Client: The target is a disease resistance R13L4/SHOC-2-like LRR domain-containing protein from Acereae, possibly just one domain of it.

Target sequence: MSLTDLELSYNHFTDSIPPSIGSMRYLKALYLNNNNLSGSIPTEIGKLMSLTDLELSDNWFTGSVPPSIDNLCNLSILYLHRNNISSSIPVKIGNLMSLTDLELSYNHFTSSIPPPIGSMQ

Starting minibinder: DEEEKEEFFEEFKKAYLKAFGEVPEEGMKELMEIFKKDFLKGARKYGFTLDEAFYYLVILIFFLASGNKLLQKLLEEAHAEIVEEIEK

Predicted complex (target, then binder):
């Protein structure tokens, strides 16, 4: 068993990501893509200080990308495409210095695309 | 050993997925008390670390609470209580 990977993609989960997700402090990869998850992405996601891969695509998430996402200094992959996120992109997402892959398409974002991903390495 | 922990978890998940799916709403809190005691007993028997308990409990919330907001709330409360007991 590996405490670093939570591979729950392609299930039929509904409702929101539980806030207790933030207790998984060794988590490096969170794969929840292709479910029926909804509600806002919980601010507790920002407690996952070891996280490198966050794949939340192909769900029904709404609201905003939580500002706490900029705490994830090791985050390399952030996939949020094909959701219903409708607010502005947090101004501090450009501070994610390890980010190399960012996918935000097929949402309802109301603001400009953040600075080019390559400048974040 | 790690195989025994995973076997316990899969059987635990299977049993409680069935139980929470069949219990009427008024029996939910009583079943939750049984759930907490059984998880703690298993965690002690197989020597779960605190981080292992966090990992398994989050997975259980995803599988058990899907489509049931009351159950999700009760499971989040149970998560906090189980963690406190393991830390003692």
């Amino acid at each position: 068993m590996s405490l670093t990977d939570l591979e729950l993609s392609y299930n039929h989960f509904t409702d929101s990501i539980p806030p207790s997700i933030g207790s998984m402090r060794y988590l490096k990869a969170l794969y929840l893509n292709n479910n029926n998850l909804s509600g806002s992405i919980p601010t507790e996601i920002g407690k996952l200080m070891s996280l490198t891969d966050l794949e939340l695509s192909d769900n029904w998430f709404t609201g905003s990308v939580p500002p706490s996402i900029d705490n994830l200094c090791n985050l390399s992959i952030l996939y949020l495409h094909r959701n219903n996120i409708s607010s502005s992109i947090p101004v501090k997402i450009g501070n994610l210095m390890s980010l190399t892959d960012l996918e935000l398409s097929y949402n309802h974002f109301t603001s400009s695309i953040p600075p080019p991903i390559g400048s974040m390495q | 050993d790690e195989e025994e922990k995973e076997e316990f978890f899969e059987e635990f998940k299977k049993a409680y997925l069935k139980a929470f799916g069949e219990v009427p709403e008024e029996g939910m809190k009583e079943l939750m008390e049984i759930f907490k005691k059984d998880f703690l007993k298993g965690a002690r028997k197989y020597g779960f670390t605190l981080d292992e308990a966090f990992y398994y409990l989050v997975i259980l919330i995803f599988f058990l609470a899907s489509g049931n907001k009351l159950l999700q709330k009760l499971l989040e409360e149970a998560h906090a209580e189980i963690v406190e007991e393991i830390e003692k």

Consultant: Every structure and effect on binding discussed here comes from computation, not measurement.

Client: What does the first step, F62E/S66N in the binder, do?

Consultant: It is predicted to destabilize the complex severely, leaving no reliable pose. F62, on helix 3, rests against target L8, F13, I17, P18 and L32, while loop residue S66 touches F13 and hydrogen-bonds to T14. A charge in that greasy patch is probably costly, though either mutation could contribute.

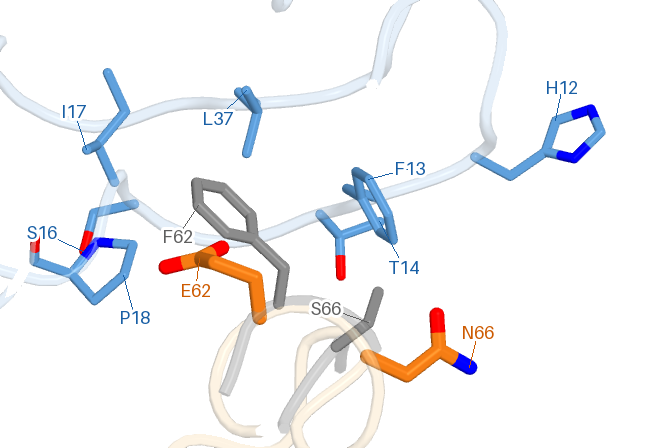
F62E/S66N overlaid on the parent's pose near target F13, T14 and P18, with old side chains gray, new ones orange and target residues blue. Here and below, any dashes link polar atoms that lie close in one sampled model; a bond that most other predictions lack is treated as absent in the text.

Client: And Y56F/S66D?

Consultant: Predicted binding is essentially unchanged, so the parent sequence stays. F56 touches target M1 as the tyrosine does. D66 gives up target F13 and T14 for a backbone hydrogen bond to D15, while binder N68 loses its own. The serine's bonds seem dispensable.

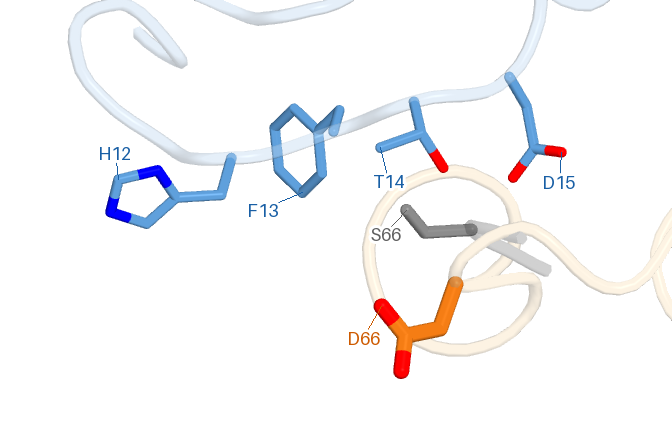
S66D beside target F13, T14 and D15.

Client: What about K29E/Q72K?

Consultant: The pair is computed to be highly unfavorable, with no dependable pose. K29, on helix 2, has no lasting target contact, whereas Q72, on helix 4, hydrogen-bonds to the target's S16 backbone. Both mutations alter charge, and their effects cannot be separated.

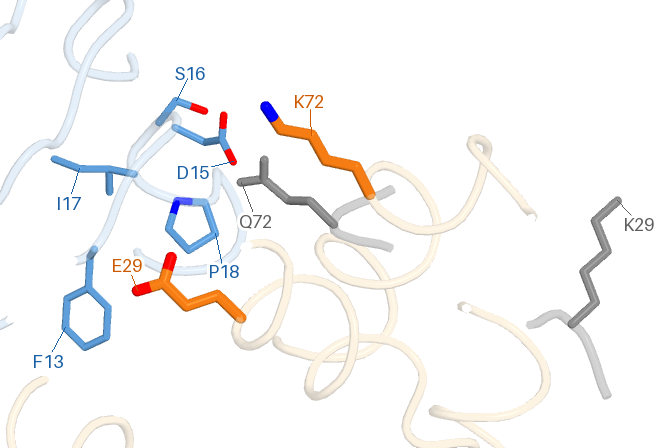
K29E/Q72K overlaid on the parent's pose, with target D15, S16 and P18.

Client: Suppose the only mutation is F62Y.

Consultant: The binder is far less likely to bind, by the model, and its placement becomes uncertain. Tyrosine adds just a hydroxyl, which presumably finds no room or bonding partner among target L8, F13, I17 and L32.

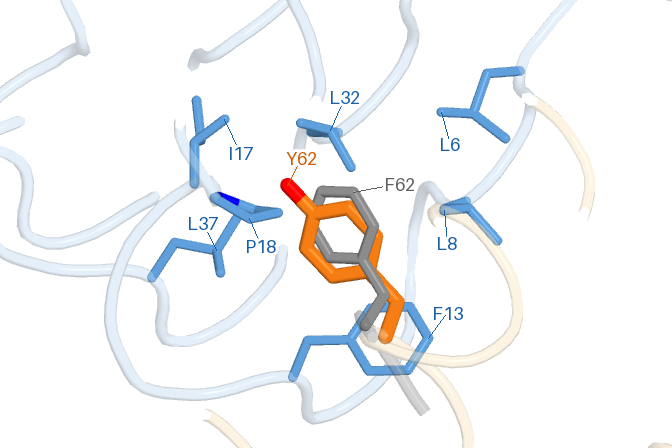
F62Y among target L8, F13, I17 and L32.

Client: How does I59F fare?

Consultant: It is expected to reduce affinity. On helix 3, isoleucine meets target L6, but phenylalanine meets L8 instead. The ring stays hydrophobic, so its shape is the likely problem.

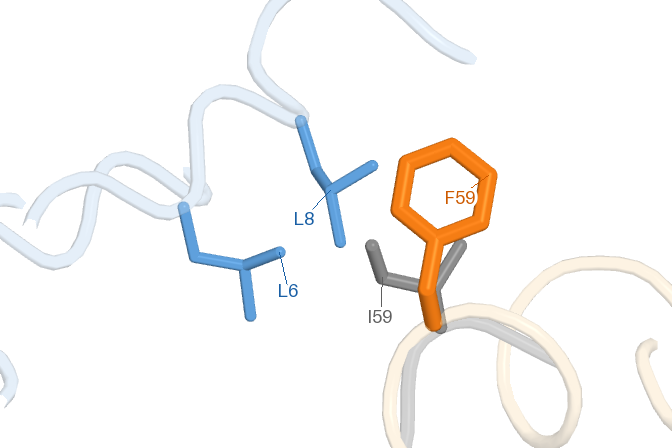
I59F with target L6 and L8.

Client: What comes of F54Q/H79F?

Consultant: This step is predicted to strengthen binding and becomes the parent sequence. On helix 3, Q54 only grazes target S23, which F54 lies against. On helix 4, F79 covers both S20 and S23, where histidine reaches only S20. Binder E6 and S66 lose hydrogen bonds to target M1 and T14, respectively. Broader coverage from F79 may compensate, but neither mutation is tested alone.

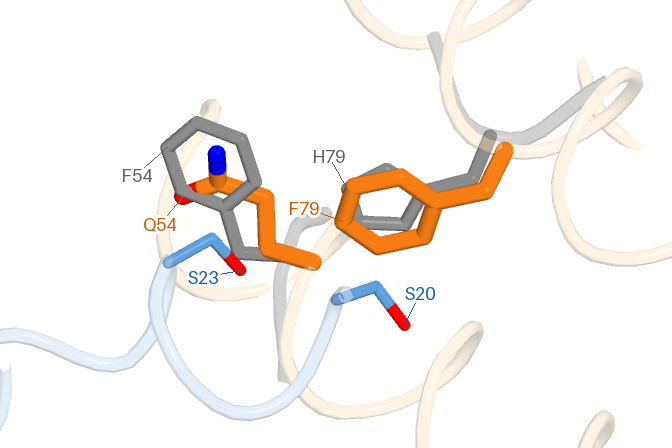
F54Q/H79F beside target S20 and S23.

Client: And Y55V/F79G on that parent?

Consultant: Affinity is expected to fall sharply, and no convincing pose emerges. Y55, on helix 3, lies against target M1, L3, L6 and M24 and hydrogen-bonds to the S2 and D5 backbone. Shrinking it while removing the F79 ring probably strips packing from both sites, and glycine may also loosen helix 4.

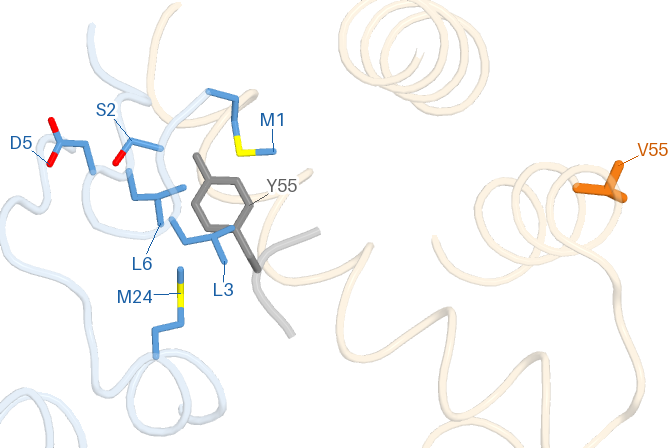
Y55V overlaid on the parent's pose near target M1, L3, L6 and M24.

Client: What happens with I61L/F62L?

Consultant: It is computed to be unfavorable. L61 keeps isoleucine's contact with target P18. L62 retains F13 and P18 but misses L8, I17, L32 and L37, suggesting that leucine underfills the patch. Binder S66 regains its bonds to target T14, while Q72 and E76 lose contacts.

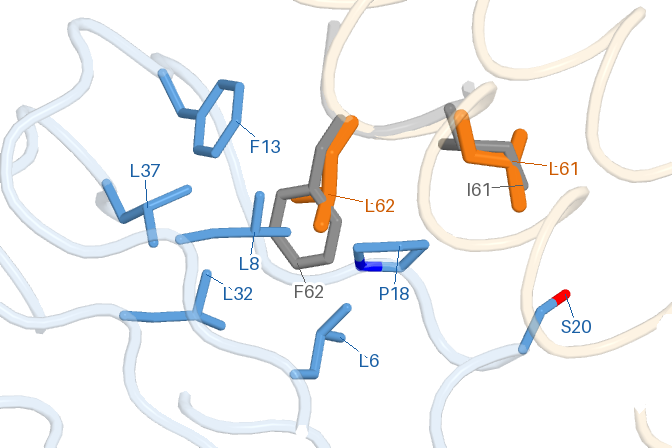
I61L/F62L with target L8, F13, P18 and L32.

Client: How about Q54E/F62Y?

Consultant: The complex is predicted to be greatly destabilized, with no trustworthy pose. Q54 hardly reaches target S23, and the effect of a charge there is unclear. F62Y alone has a similar outcome, so its hydroxyl could account for this one.

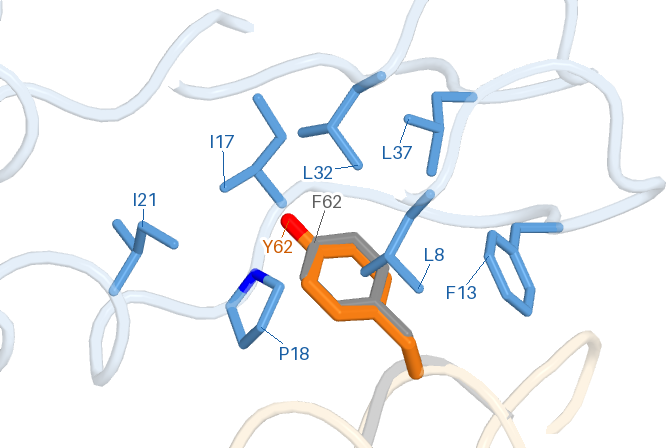
F62Y near target F13, I17, I21 and L37.

Client: What does D1G/Y55W do?

Consultant: It is expected to enhance affinity, and both mutations carry forward. Binder position 1 has no persistent target contact either way. W55 gives up tyrosine's hydrogen bonds and target M1, keeps L3, L6 and M24, and adds packing against D5 and L27. Binder E2 now hydrogen-bonds to the target's M1 backbone, and Q54 settles against S23. The broader ring plausibly helps, although it is not isolated from D1G.

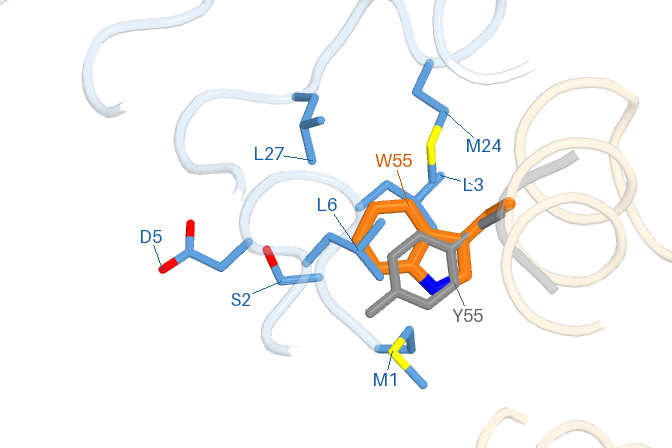
Y55W among target L3, D5, L6, M24 and L27.

Client: And E52D/F62L?

Consultant: By the model, binding is much less likely, and the pose is unresolved. E52, on helix 3, leans on target L3, which a shorter aspartate may miss. Leucine at 62 probably underfills its patch again, and the two losses may compound.

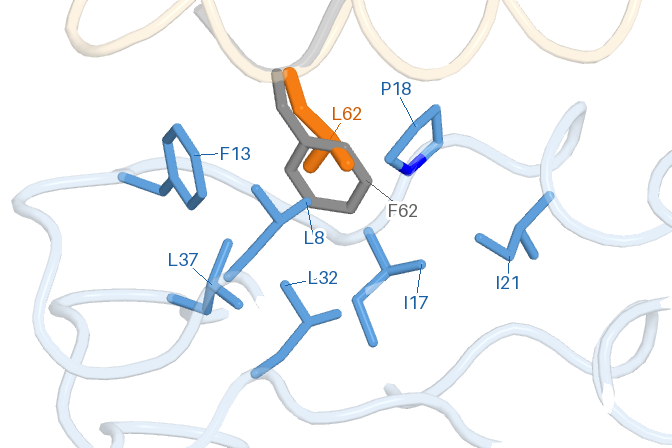
F62L among target L8, F13, I17 and L32.

Client: What is the effect of F63M/G67N?

Consultant: It is predicted to weaken binding greatly. At the end of helix 3, M63 keeps target F13 but loses L8. In the loop, N67 preserves glycine's backbone bonds to target T14 and D15 and adds packing and a hydrogen bond with T14. Binder S66 also bonds to T14, while E2 and E52 lose target M1 and L3, respectively. Lost packing or a strained loop may outweigh the gains.

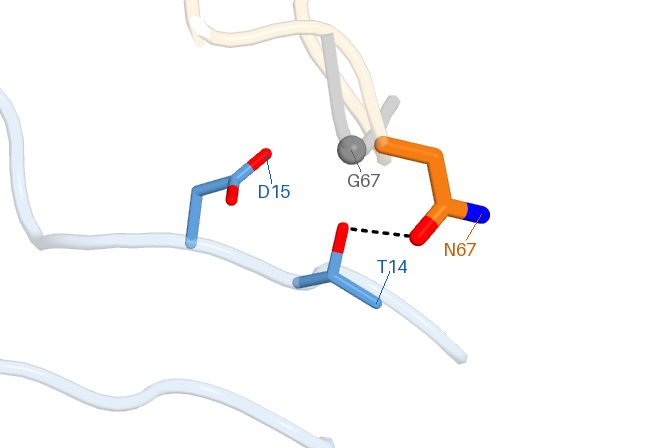
G67N beside target T14 and D15.

Client: What about I61R?

Consultant: That mutation is computed to be strongly unfavorable. Arginine still touches target P18, but binder E76 loses that contact, Q72 loses its bond to target S16, and S66 shifts from target D15 to F13 and T14. A long, charged side chain may disturb the packing around the proline.

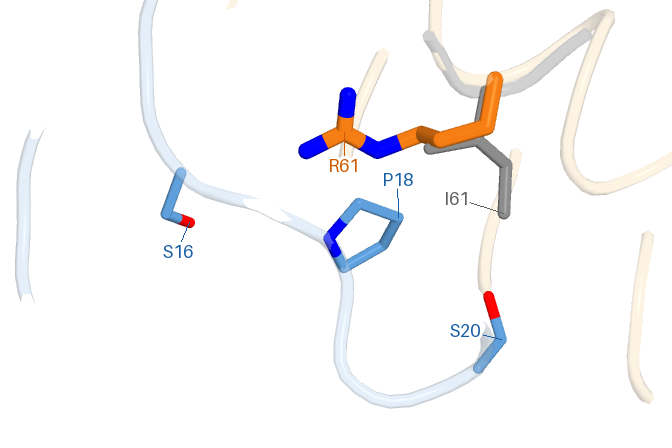
I61R with target S16, P18 and S20.

Client: And F79L?

Consultant: A reduction in affinity is expected. Leucine keeps target S20 but loses S23, which suggests that the ring's value lies in spanning both serines.

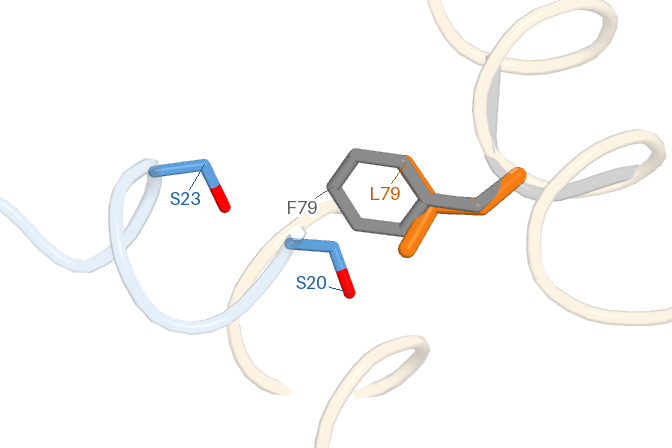
F79L beside target S20 and S23.

Client: How does Q72M turn out?

Consultant: It is predicted to stabilize the complex and joins the parent sequence. Glutamine touches target D15 and hydrogen-bonds to the S16 backbone, whereas methionine lies against P18. Binder F62 adds target I21, and S66 trades its D15 bond for bonds to T14. Nonpolar packing on the proline appears to be worth more than the lost polar contact.

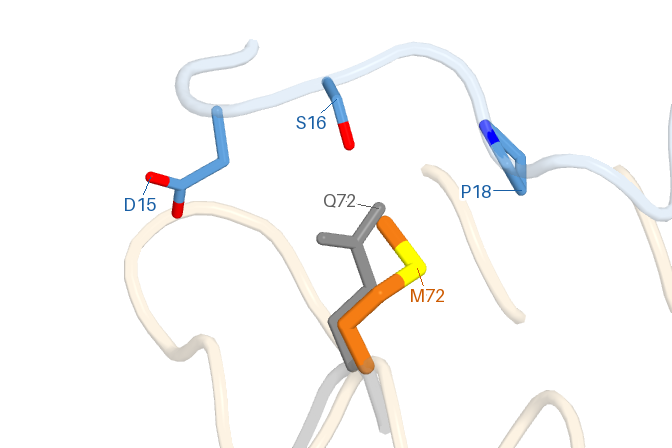
Q72M with target D15, S16 and P18.

Client: And F62Y in this background?

Consultant: Again it is predicted to weaken binding drastically, with no credible pose. F62 sits against target L8, F13, I17, P18, I21 and L32, and that patch still seems unable to accommodate a hydroxyl.

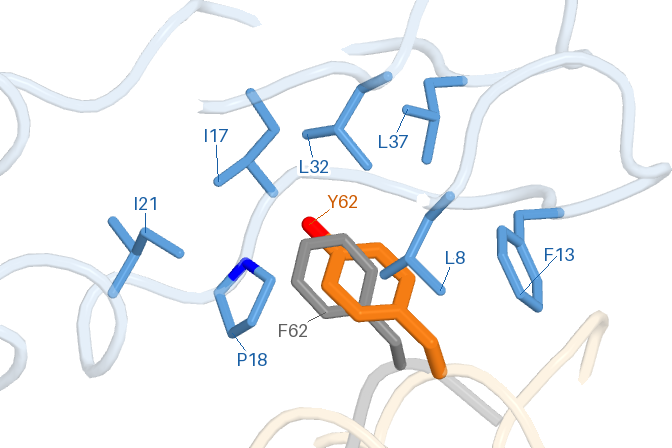
F62Y among target L8, F13, P18 and I21.

Client: Which design comes out best overall?

Consultant: The one carrying D1G/F54Q/Y55W/Q72M/H79F. It has a confidently modelled interface and is far more likely to bind than the start, by the model.

Final sequence: GEEEKEEFFEEFKKAYLKAFGEVPEEGMKELMEIFKKDFLKGARKYGFTLDEAQWYLVILIFFLASGNKLLMKLLEEAFAEIVEEIEK

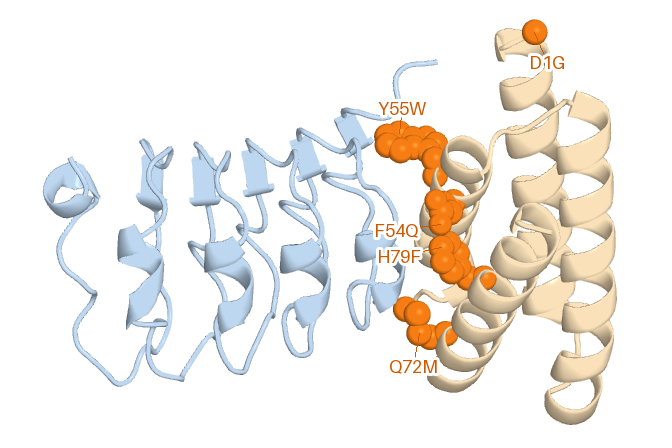
The final complex, with the target pale blue, the binder pale orange and side chains that differ from the start as orange spheres.

Client: What does this target want from a binder?

Consultant: The predictions favor a largely nonpolar face on helices 3 and 4. Helix 3 offers phenylalanine at 62 to the patch around target L8, F13 and I17, with F63 alongside. It also places a broad aromatic at 55 over target L3, M24 and L27, and isoleucines at 59 and 61 against target L6 and P18. Helix 4 benefits from methionine at 72 on target P18 and phenylalanine at 79 across S20 and S23.

Polar contacts persist around that face, although their individual worth is untested: binder D51 forms a salt bridge with target R25, E76 bonds to target S20, and the G67 loop bonds to target T14 and D15.

The predictions disfavor a hydroxyl at 62, arginine at 61, a ring at 59 and leucine at 79. Paired mutations also argue against charge at 62 or smaller side chains at 55 and 62. Extra hydrogen bonds do not appear to make up for lost hydrophobic packing.